# Minibinder variants against a Streptomyces DUF5133 domain-containing protein

Target sequence: MLTPSPDVMRTLLARYNELQLRHSQDSDYELQRSLEDVTYTLCVSTGTRTVHDALLAADSILRKAASEEEAAAGIPVQRMTGARPAIPKPRTL

Starting binder sequence: SPSPEDTIFEIADALSSMSPREALEVALEIMKEWIEEFRKRSPAAGREVERLIQRLLRAYRILIELEDELSGAQ

Folding the sequences together gives this model.
């Protein structure tokens, strides 16, 4: 299979969801074509023949990538992940 | 013999270790040969393969565009 990077896969899924929502509200021809193209891209990228199977496969790929990122971080996860605090923006929300 | 759609997915699987740009270039060369092969079977088979190949090429272009977007369009 042609497997895009996790970031590309996330972007592709976001595009699919946006197009699906817009198409369900307005079945414009241009939206239909765009949705078909993104759907097929998902299928090819995951080696599946339906969008349903493509979405399941993409979710599995992204879950595996997230797990590998956590393992590679290997650090105290309590915020130190070099991720941004950080300071719990709960308050500033 | 496999169907045109099965052939397309087989090609995509064979190219799966390449970047989308490399896959697009190789796909164009291989798929020209497959279009001609299916045309020998019948005009309808040739048209179906051509249609499916165009869909695959658009998929690679979409992936290339997304990669460029995420990397700052270098």
């Amino acid at each position: 299979m042609l497997t895009p990077s996790p970031d590309v896969m996330r972007t592709l899924l976001a595009r699919y969801n946006e197009l699906q929502l817009r198409h369900s509200q307005d079945s414009d021809y241009e939206l239909q074509r765009s949705l078909e193209d993104v759907t097929y891209t998902l299928c090819v990228s995951t080696g599946t023949r339906t969008v349903h199977d493509a979405l399941l496969a993409a979710d599995s790929i992204l879950r595996k990538a997230a797990s590998e990122e956590e393992a590679a971080a290997g650090i105290p996860v309590q915020r130190m992940t070099g991720a941004r605090p950080a300071i719990p923006k709960p308050r500033t929300l | 013999s496999p169907s045109p759609e099965d052939t397309i997915f087989e090609i995509a699987d064979a190219l799966s270790s390449m970047s989308p740009r490399e896959a697009l270039e190789v796909a164009l060369e291989i798929m020209k040969e497959w279009i001609e092969e299916f045309r020998k079977r019948s005009p309808a088979a040739g048209r179906e393969v051509e249609r499916l190949i165009q869909r695959l090429l658009r998929a690679y272009r979409i992936l290339i565009e997304l990669e460029d977007e995420l990397s700052g369009a270098q």

All structures and effects on binding described here are computed, not measured.

## Step 1: leucine 66 to tryptophan

Leu66, in the binder's third helix, rests against target Val8, Thr11 and Leu12. Tryptophan here is predicted to be severely damaging, so the starting design remains the current lead. The ring reaches target Arg15 but leaves Val8, while binder Glu69 loses its salt bridge to Arg15 and binder Ile62 parts from target Asp37. The indole is probably too bulky for this helical surface.

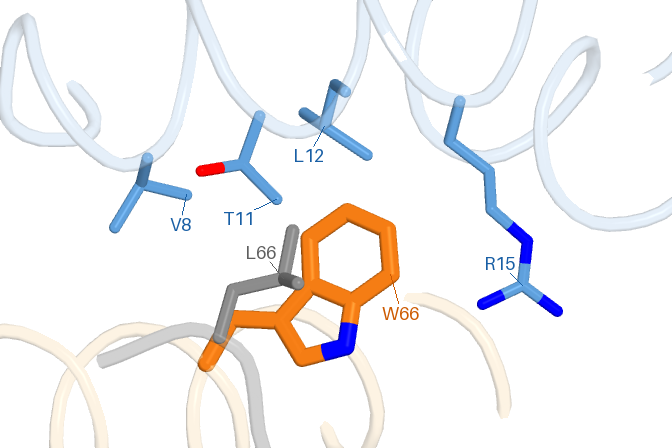
Leucine 66 to tryptophan, with the old side chain gray, the new one orange, and target Val8, Thr11, Leu12 and Arg15 blue. Only one of the repeated predictions is pictured each time, with dashes for its possible hydrogen bonds; the text goes by what most predictions agree on, which may be fewer bonds.

## Step 2: leucine 15 to lysine and arginine 55 to glutamate

Binder Leu15, in the first helix, grazes target Leu2, and binder Arg55, in the third, lies against target Tyr40. The pair scores far below the current lead and is dropped. No reliable bound arrangement emerges, so contacts cannot explain the loss or assign it to either charge change.

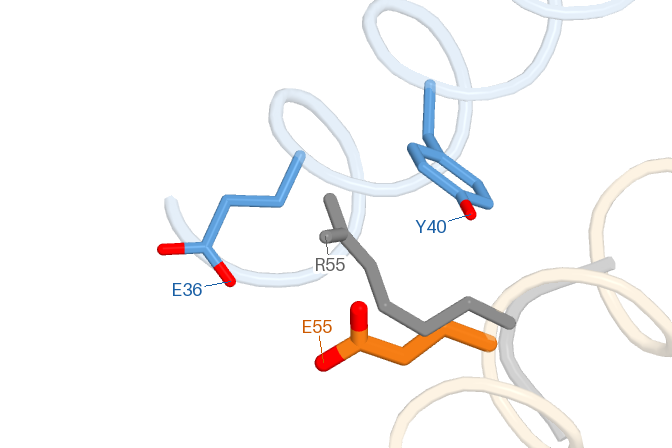
Arginine 55 to glutamate, with target Glu36 and Tyr40.

## Step 3: leucine 63 to methionine

From the binder's third helix, Leu63 touches target Leu2, Pro4 and Thr41. Methionine is predicted to be tolerated, without a gain, and leucine stays. The binder shifts, and Met63 trades target Leu2 for Val44 and Ser45. Binder Leu15 and Ser16 gain hydrogen bonds to target Thr3, which may offset lost packing on target Met1 and Leu2.

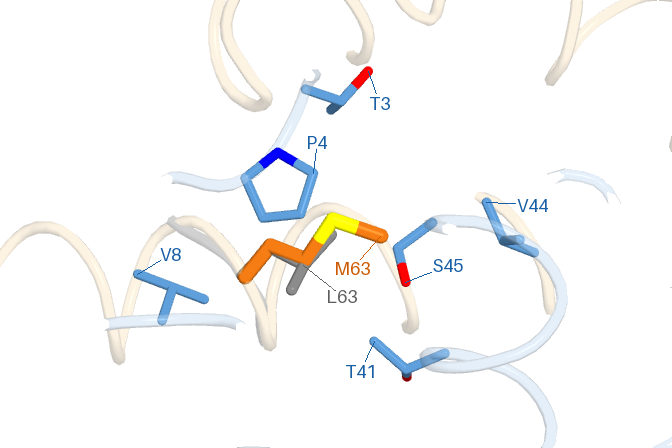
Leucine 63 to methionine near target Pro4, Thr41, Val44 and Ser45, with the old binder overlaid on the new pose.

## Step 4: alanine 12 to tryptophan

Ala12, in the binder's first helix, only brushes target Met1, Leu2 and Val44. Tryptophan scores level with the current lead and is not kept. In a shifted pose, it contacts target Val44 and Gly47 and hydrogen-bonds to the Val44 backbone. Losses elsewhere, including the salt bridge from binder Asp6 to target Arg49, appear to cancel the benefit.

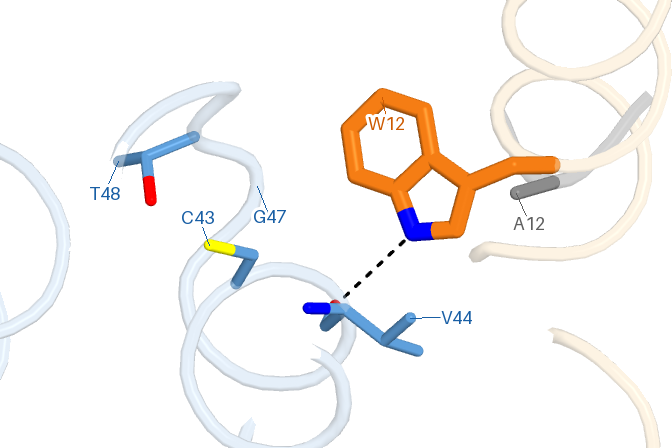
Alanine 12 to tryptophan near target Val44 and Gly47, with the old binder overlaid on the new pose.

## Step 5: tyrosine 60 to threonine

Binder Tyr60, in the third helix, leans on target Leu2. Threonine is predicted to be advantageous, and this variant becomes the current lead. Thr60 makes only glancing contact with Leu2, while binder Glu5 now packs against target Arg49. A smaller side chain may let the binder settle more comfortably beside the target's N-terminus.

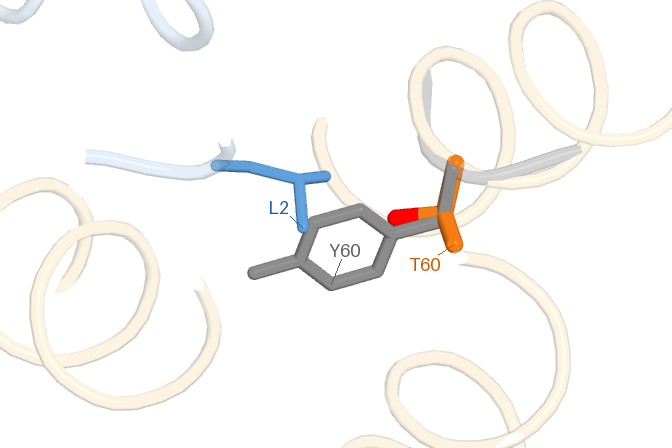
Tyrosine 60 to threonine, with target Leu2.

## Step 6: alanine 12 to leucine and leucine 15 to methionine

In the current lead's first helix, Ala12 shares a backbone hydrogen bond with target Leu2, which binder Leu15 touches lightly. Together the mutations are expected to reduce affinity, and neither is retained. Binder Leu12 packs against target Leu2 and Val44 without that bond, and Met15 stays peripheral. The pose shifts, separating binder Phe9 from target Cys43 and undoing Glu5's packing on target Arg49, which may explain the decline.

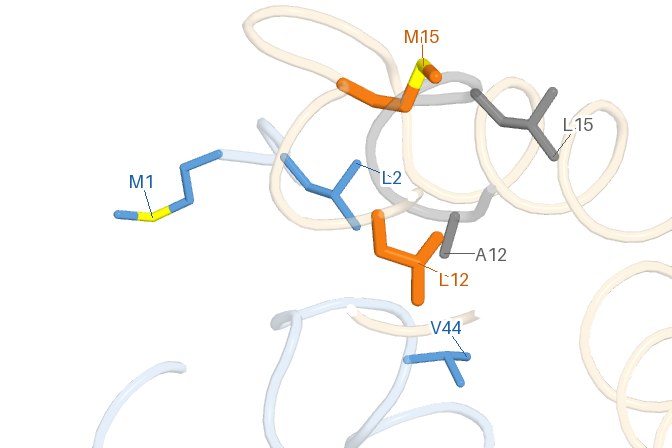
Alanine 12 to leucine and leucine 15 to methionine, with target Met1, Leu2 and Val44.

## Step 7: glutamate 5 to threonine and aspartate 13 to alanine

Both positions lie in the binder's first helix, where Glu5 forms a salt bridge with target Arg49 and Asp13 hydrogen-bonds to the backbone of target Met1. This variant scores below the current lead and is set aside. Thr5 scarcely reaches Arg49, and Ala13 has no stable partner. Removing these polar interactions is the likely cost, though their shares cannot be separated.

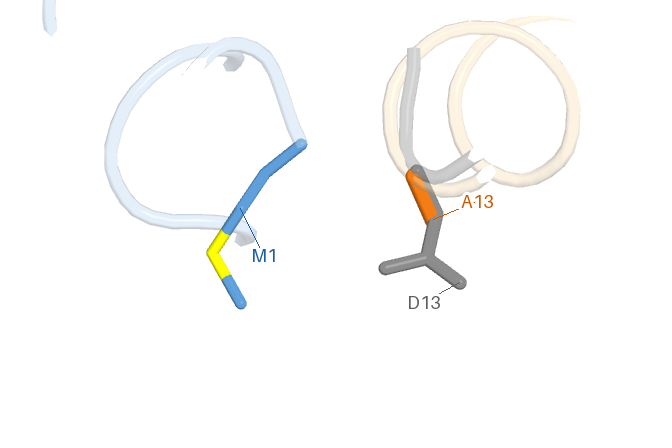
Aspartate 13 to alanine near target Met1, with the old binder overlaid on the new pose.

## Step 8: leucine 66 to isoleucine

Binder Leu66 still covers target Val8, Thr11 and Leu12. Isoleucine is expected to leave affinity about unchanged, so leucine remains. Ile66 keeps those contacts and adds target Arg15, which also gains a salt bridge from binder Glu65. The patch seems to accept an aliphatic side chain of the same size despite different branching.

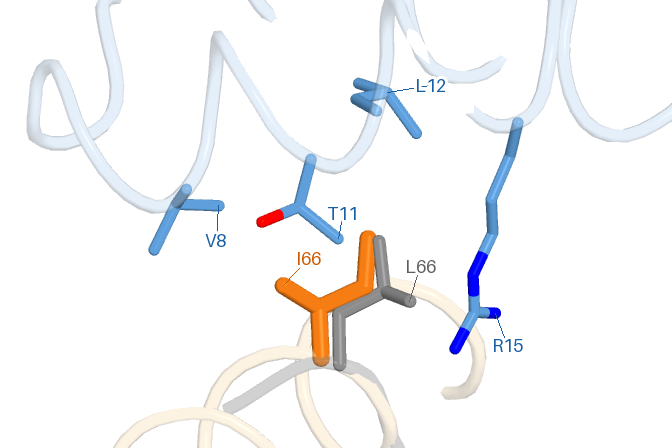
Leucine 66 to isoleucine near target Val8, Thr11, Leu12 and Arg15, with the old binder overlaid on the new pose.

## Step 9: lysine 32 to proline and valine 49 to phenylalanine

Neither Lys32, in the binder's second helix, nor Val49, in its third, consistently touches the target. The combination is expected to enhance affinity, and both mutations join Thr60 in the current lead. The new residues also lack steady target contacts, although binder Leu15 now packs against target Leu2. Proline can bend a helix and phenylalanine can alter internal packing, so an indirect effect is plausible, but neither can be credited alone.

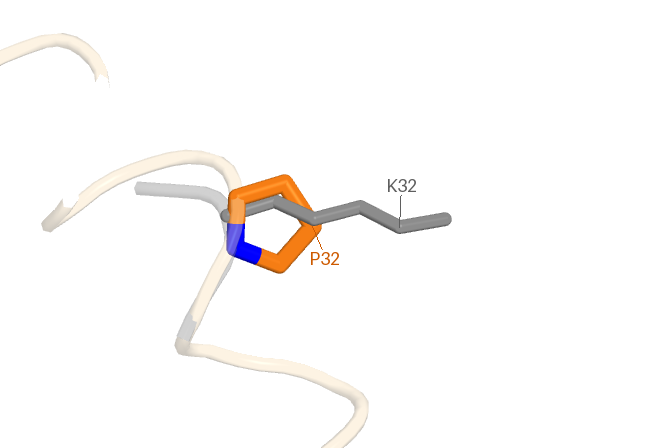
Lysine 32 to proline, with the old binder overlaid on the new pose and no target residue near enough to draw.

## Step 10: valine 26 to tyrosine and leucine 52 to tryptophan

Binder Val26, in the second helix, meets target Ile87, while binder Leu52, in the third, skims target Tyr40. The pair is predicted to be strongly damaging and is discarded. Tyr26 keeps its partner and Trp52 packs against Tyr40, but binder Phe9 loses target Val44, Gly47 and Thr48. The added bulk may pry Phe9 from its site, outweighing contacts gained elsewhere.

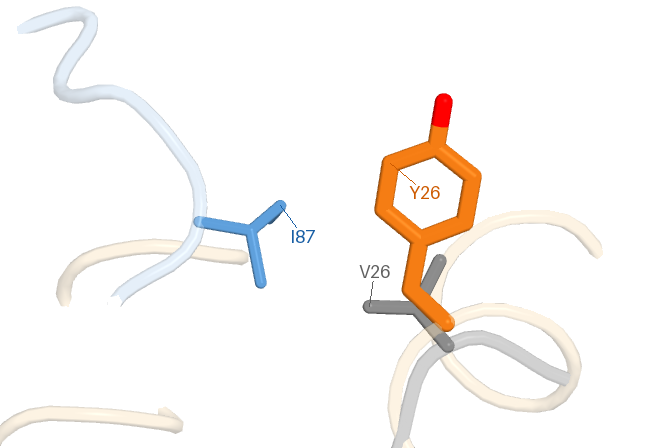
Valine 26 to tyrosine, with target Ile87.

## Step 11: serine 17 to phenylalanine and leucine 63 to tyrosine

Ser17, in a binder loop, touches target Arg84, and binder Leu63 sits against target Leu2, Pro4 and Thr41. The result scores below the current lead, which stands. Phe17 adds target Pro85. Tyr63 leaves Pro4, reaches target Val8 and Leu12, and hydrogen-bonds to target Ser45, while binder Thr60 loses Leu2. Tyrosine may crowd a site that accepts leucine or methionine, but Phe17 could also be responsible.

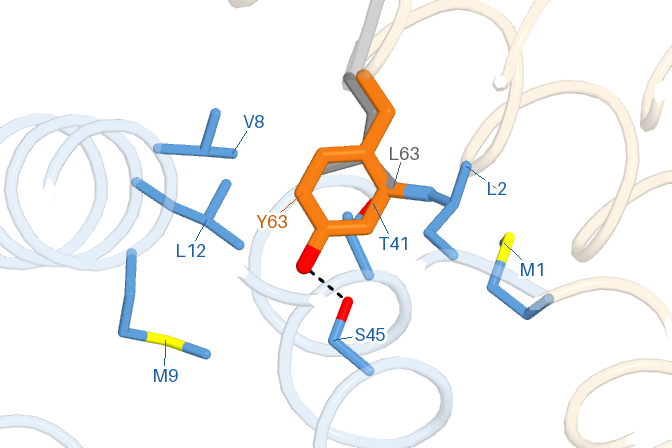
Leucine 63 to tyrosine, with target Leu2, Val8, Leu12, Thr41 and Ser45.

## Step 12: isoleucine 8 to leucine and glutamate 67 to leucine

Binder Ile8, in the first helix, grazes target Tyr40, and binder Glu67, in the third, brushes target Met1 and Val8. Placing leucine at both is expected to reduce affinity, so the current lead is unchanged. Binder Leu8 stays marginal, and Leu67 packs against target Val8. These contacts do not explain the decline.

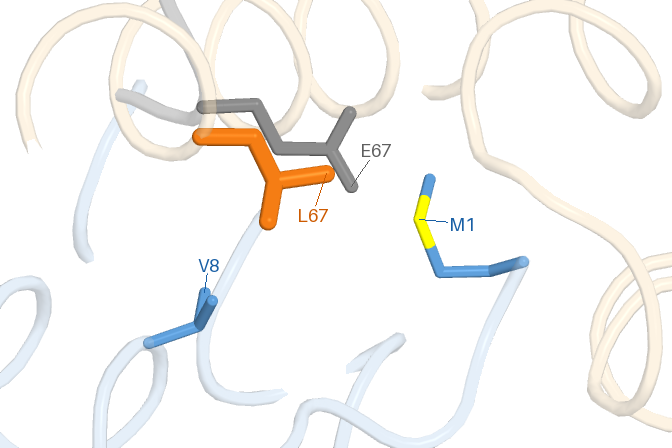
Glutamate 67 to leucine, with target Met1 and Val8.

## Step 13: aspartate 13 to glutamate

In the current lead, first-helix Asp13 no longer has a steady target partner. Glutamate scores about the same and is not adopted. It just reaches target Pro85, so it probably preserves the charge without adding a useful interaction.

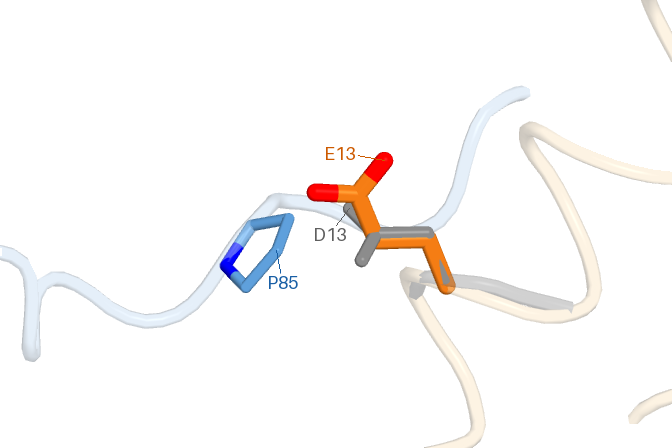
Aspartate 13 to glutamate, with target Pro85.

## Step 14: leucine 66 to histidine

This mutation replaces the binder leucine spanning target Val8, Thr11 and Leu12. It is predicted to be damaging and is not carried forward. His66 retains only Thr11, suggesting that a polar ring is a poor match for the nonpolar Val8 and Leu12.

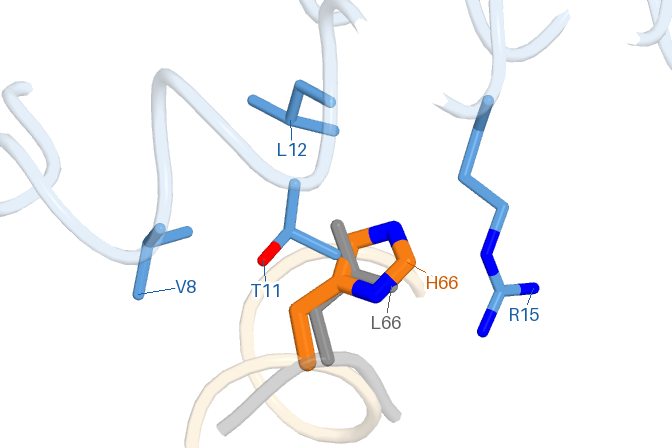
Leucine 66 to histidine, with target Val8, Thr11, Leu12 and Arg15.

## Step 15: tryptophan 34 to tyrosine and leucine 66 to isoleucine

Trp34, in the binder's second helix, lies along target Pro88, Lys89 and Pro90 and hydrogen-bonds to the Pro88 backbone. Binder Leu66 contacts target Val8, Thr11 and Leu12. The pair is predicted to be tolerated but does not displace the current lead. Tyr34 holds only Pro90, while Ile66 again adds target Arg15. Since isoleucine alone is neutral in step 8, tryptophan's extra contacts may contribute little.

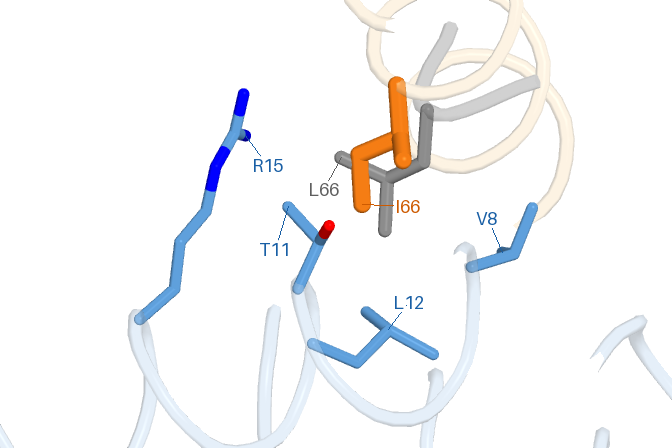
Leucine 66 to isoleucine, with target Val8, Thr11, Leu12 and Arg15.

## Step 16: arginine 58 to glutamate

Binder Arg58, in the third helix, forms a salt bridge with target Asp37 but also sits near target Arg33. The charge reversal scores on a par with the current lead, and arginine stays. Glu58 rests against the similarly charged Asp37. Either charge meets a repelling neighbor here, which may be why neither is preferred.

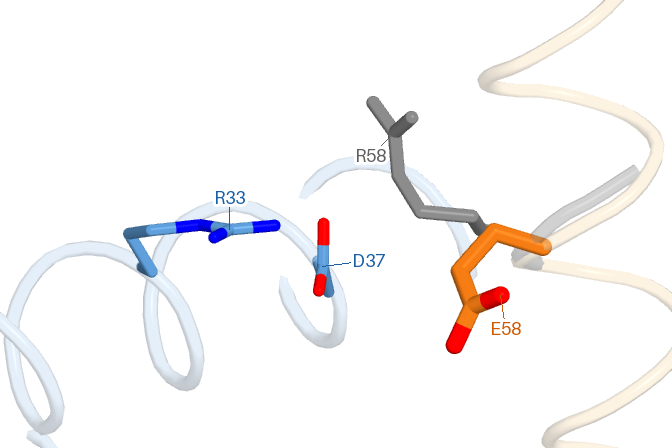
Arginine 58 to glutamate, with target Arg33 and Asp37.

## Step 17: phenylalanine 9 to tyrosine

Phe9, in the binder's first helix, nestles among target Cys43, Val44, Gly47, Thr48 and Arg49. Predicted affinity is essentially unchanged with tyrosine, so phenylalanine is retained. Tyr9 gains a hydrogen bond to the Thr48 backbone but leaves Cys43, and binder Glu69 loses its salt bridge to target Arg15. The gains and losses seem to balance.

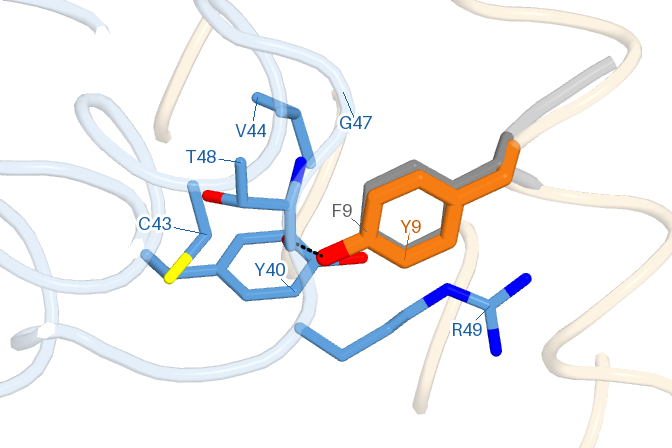
Phenylalanine 9 to tyrosine, with target Cys43, Val44, Gly47, Thr48 and Arg49.

## Step 18: isoleucine 8 to valine and glutamate 29 to methionine

Binder Ile8 lightly touches target Tyr40, while Glu29, in the binder's second helix, has no stable target contact. These mutations are predicted to be tolerated, with no gain, and are not kept. Both new side chains stay peripheral, which probably explains the neutral result, although binder Leu15 loses target Leu2 and binder Met18 loses a backbone hydrogen bond to target Met1.

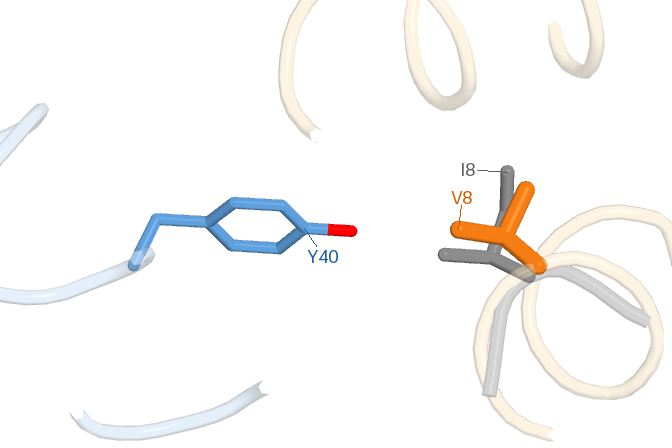
Isoleucine 8 to valine, with target Tyr40.

## The best design and what the predictions favor

The best variant is that of step 9, carrying tyrosine 60 to threonine, lysine 32 to proline and valine 49 to phenylalanine. It scores far above the starting design, and its interface is predicted with confidence.

Final binder sequence: SPSPEDTIFEIADALSSMSPREALEVALEIMPEWIEEFRKRSPAAGREFERLIQRLLRATRILIELEDELSGAQ

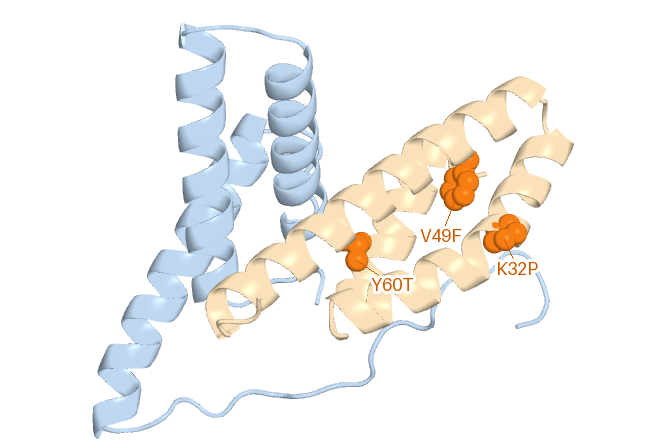
The final complex, with the target pale blue, the binder pale orange and side chains that differ from the start as orange spheres.

The predictions favor medium-sized nonpolar side chains along the binder's third helix: leucine or methionine at 63, against target Pro4 and Thr41, and leucine or isoleucine at 66, against target Val8, Thr11 and Leu12. At binder position 60, beside target Leu2, threonine is preferred to tyrosine. In the first helix, either phenylalanine or tyrosine at 9 suits the target surface from Val44 to Arg49. Binder Val26, Ile30 and Trp34 cover the target's tail from Ile87 to Pro90, and tyrosine appears acceptable at 34.

Around these contacts, the favored design pairs binder Glu5 and Asp6 with target Arg49, and binder Glu65 and Glu69 with target Arg15, while position 58 accepts either charge. Binder Pro32 and Phe49 are best kept together, despite lying off the interface.

The predictions argue against tryptophan or histidine at binder position 66. On the less direct evidence of paired mutations, they also disfavor large aromatics at 26 and 52 or at 17 and 63, lysine at 15 with glutamate at 55, and removal of the acids at 5 and 13.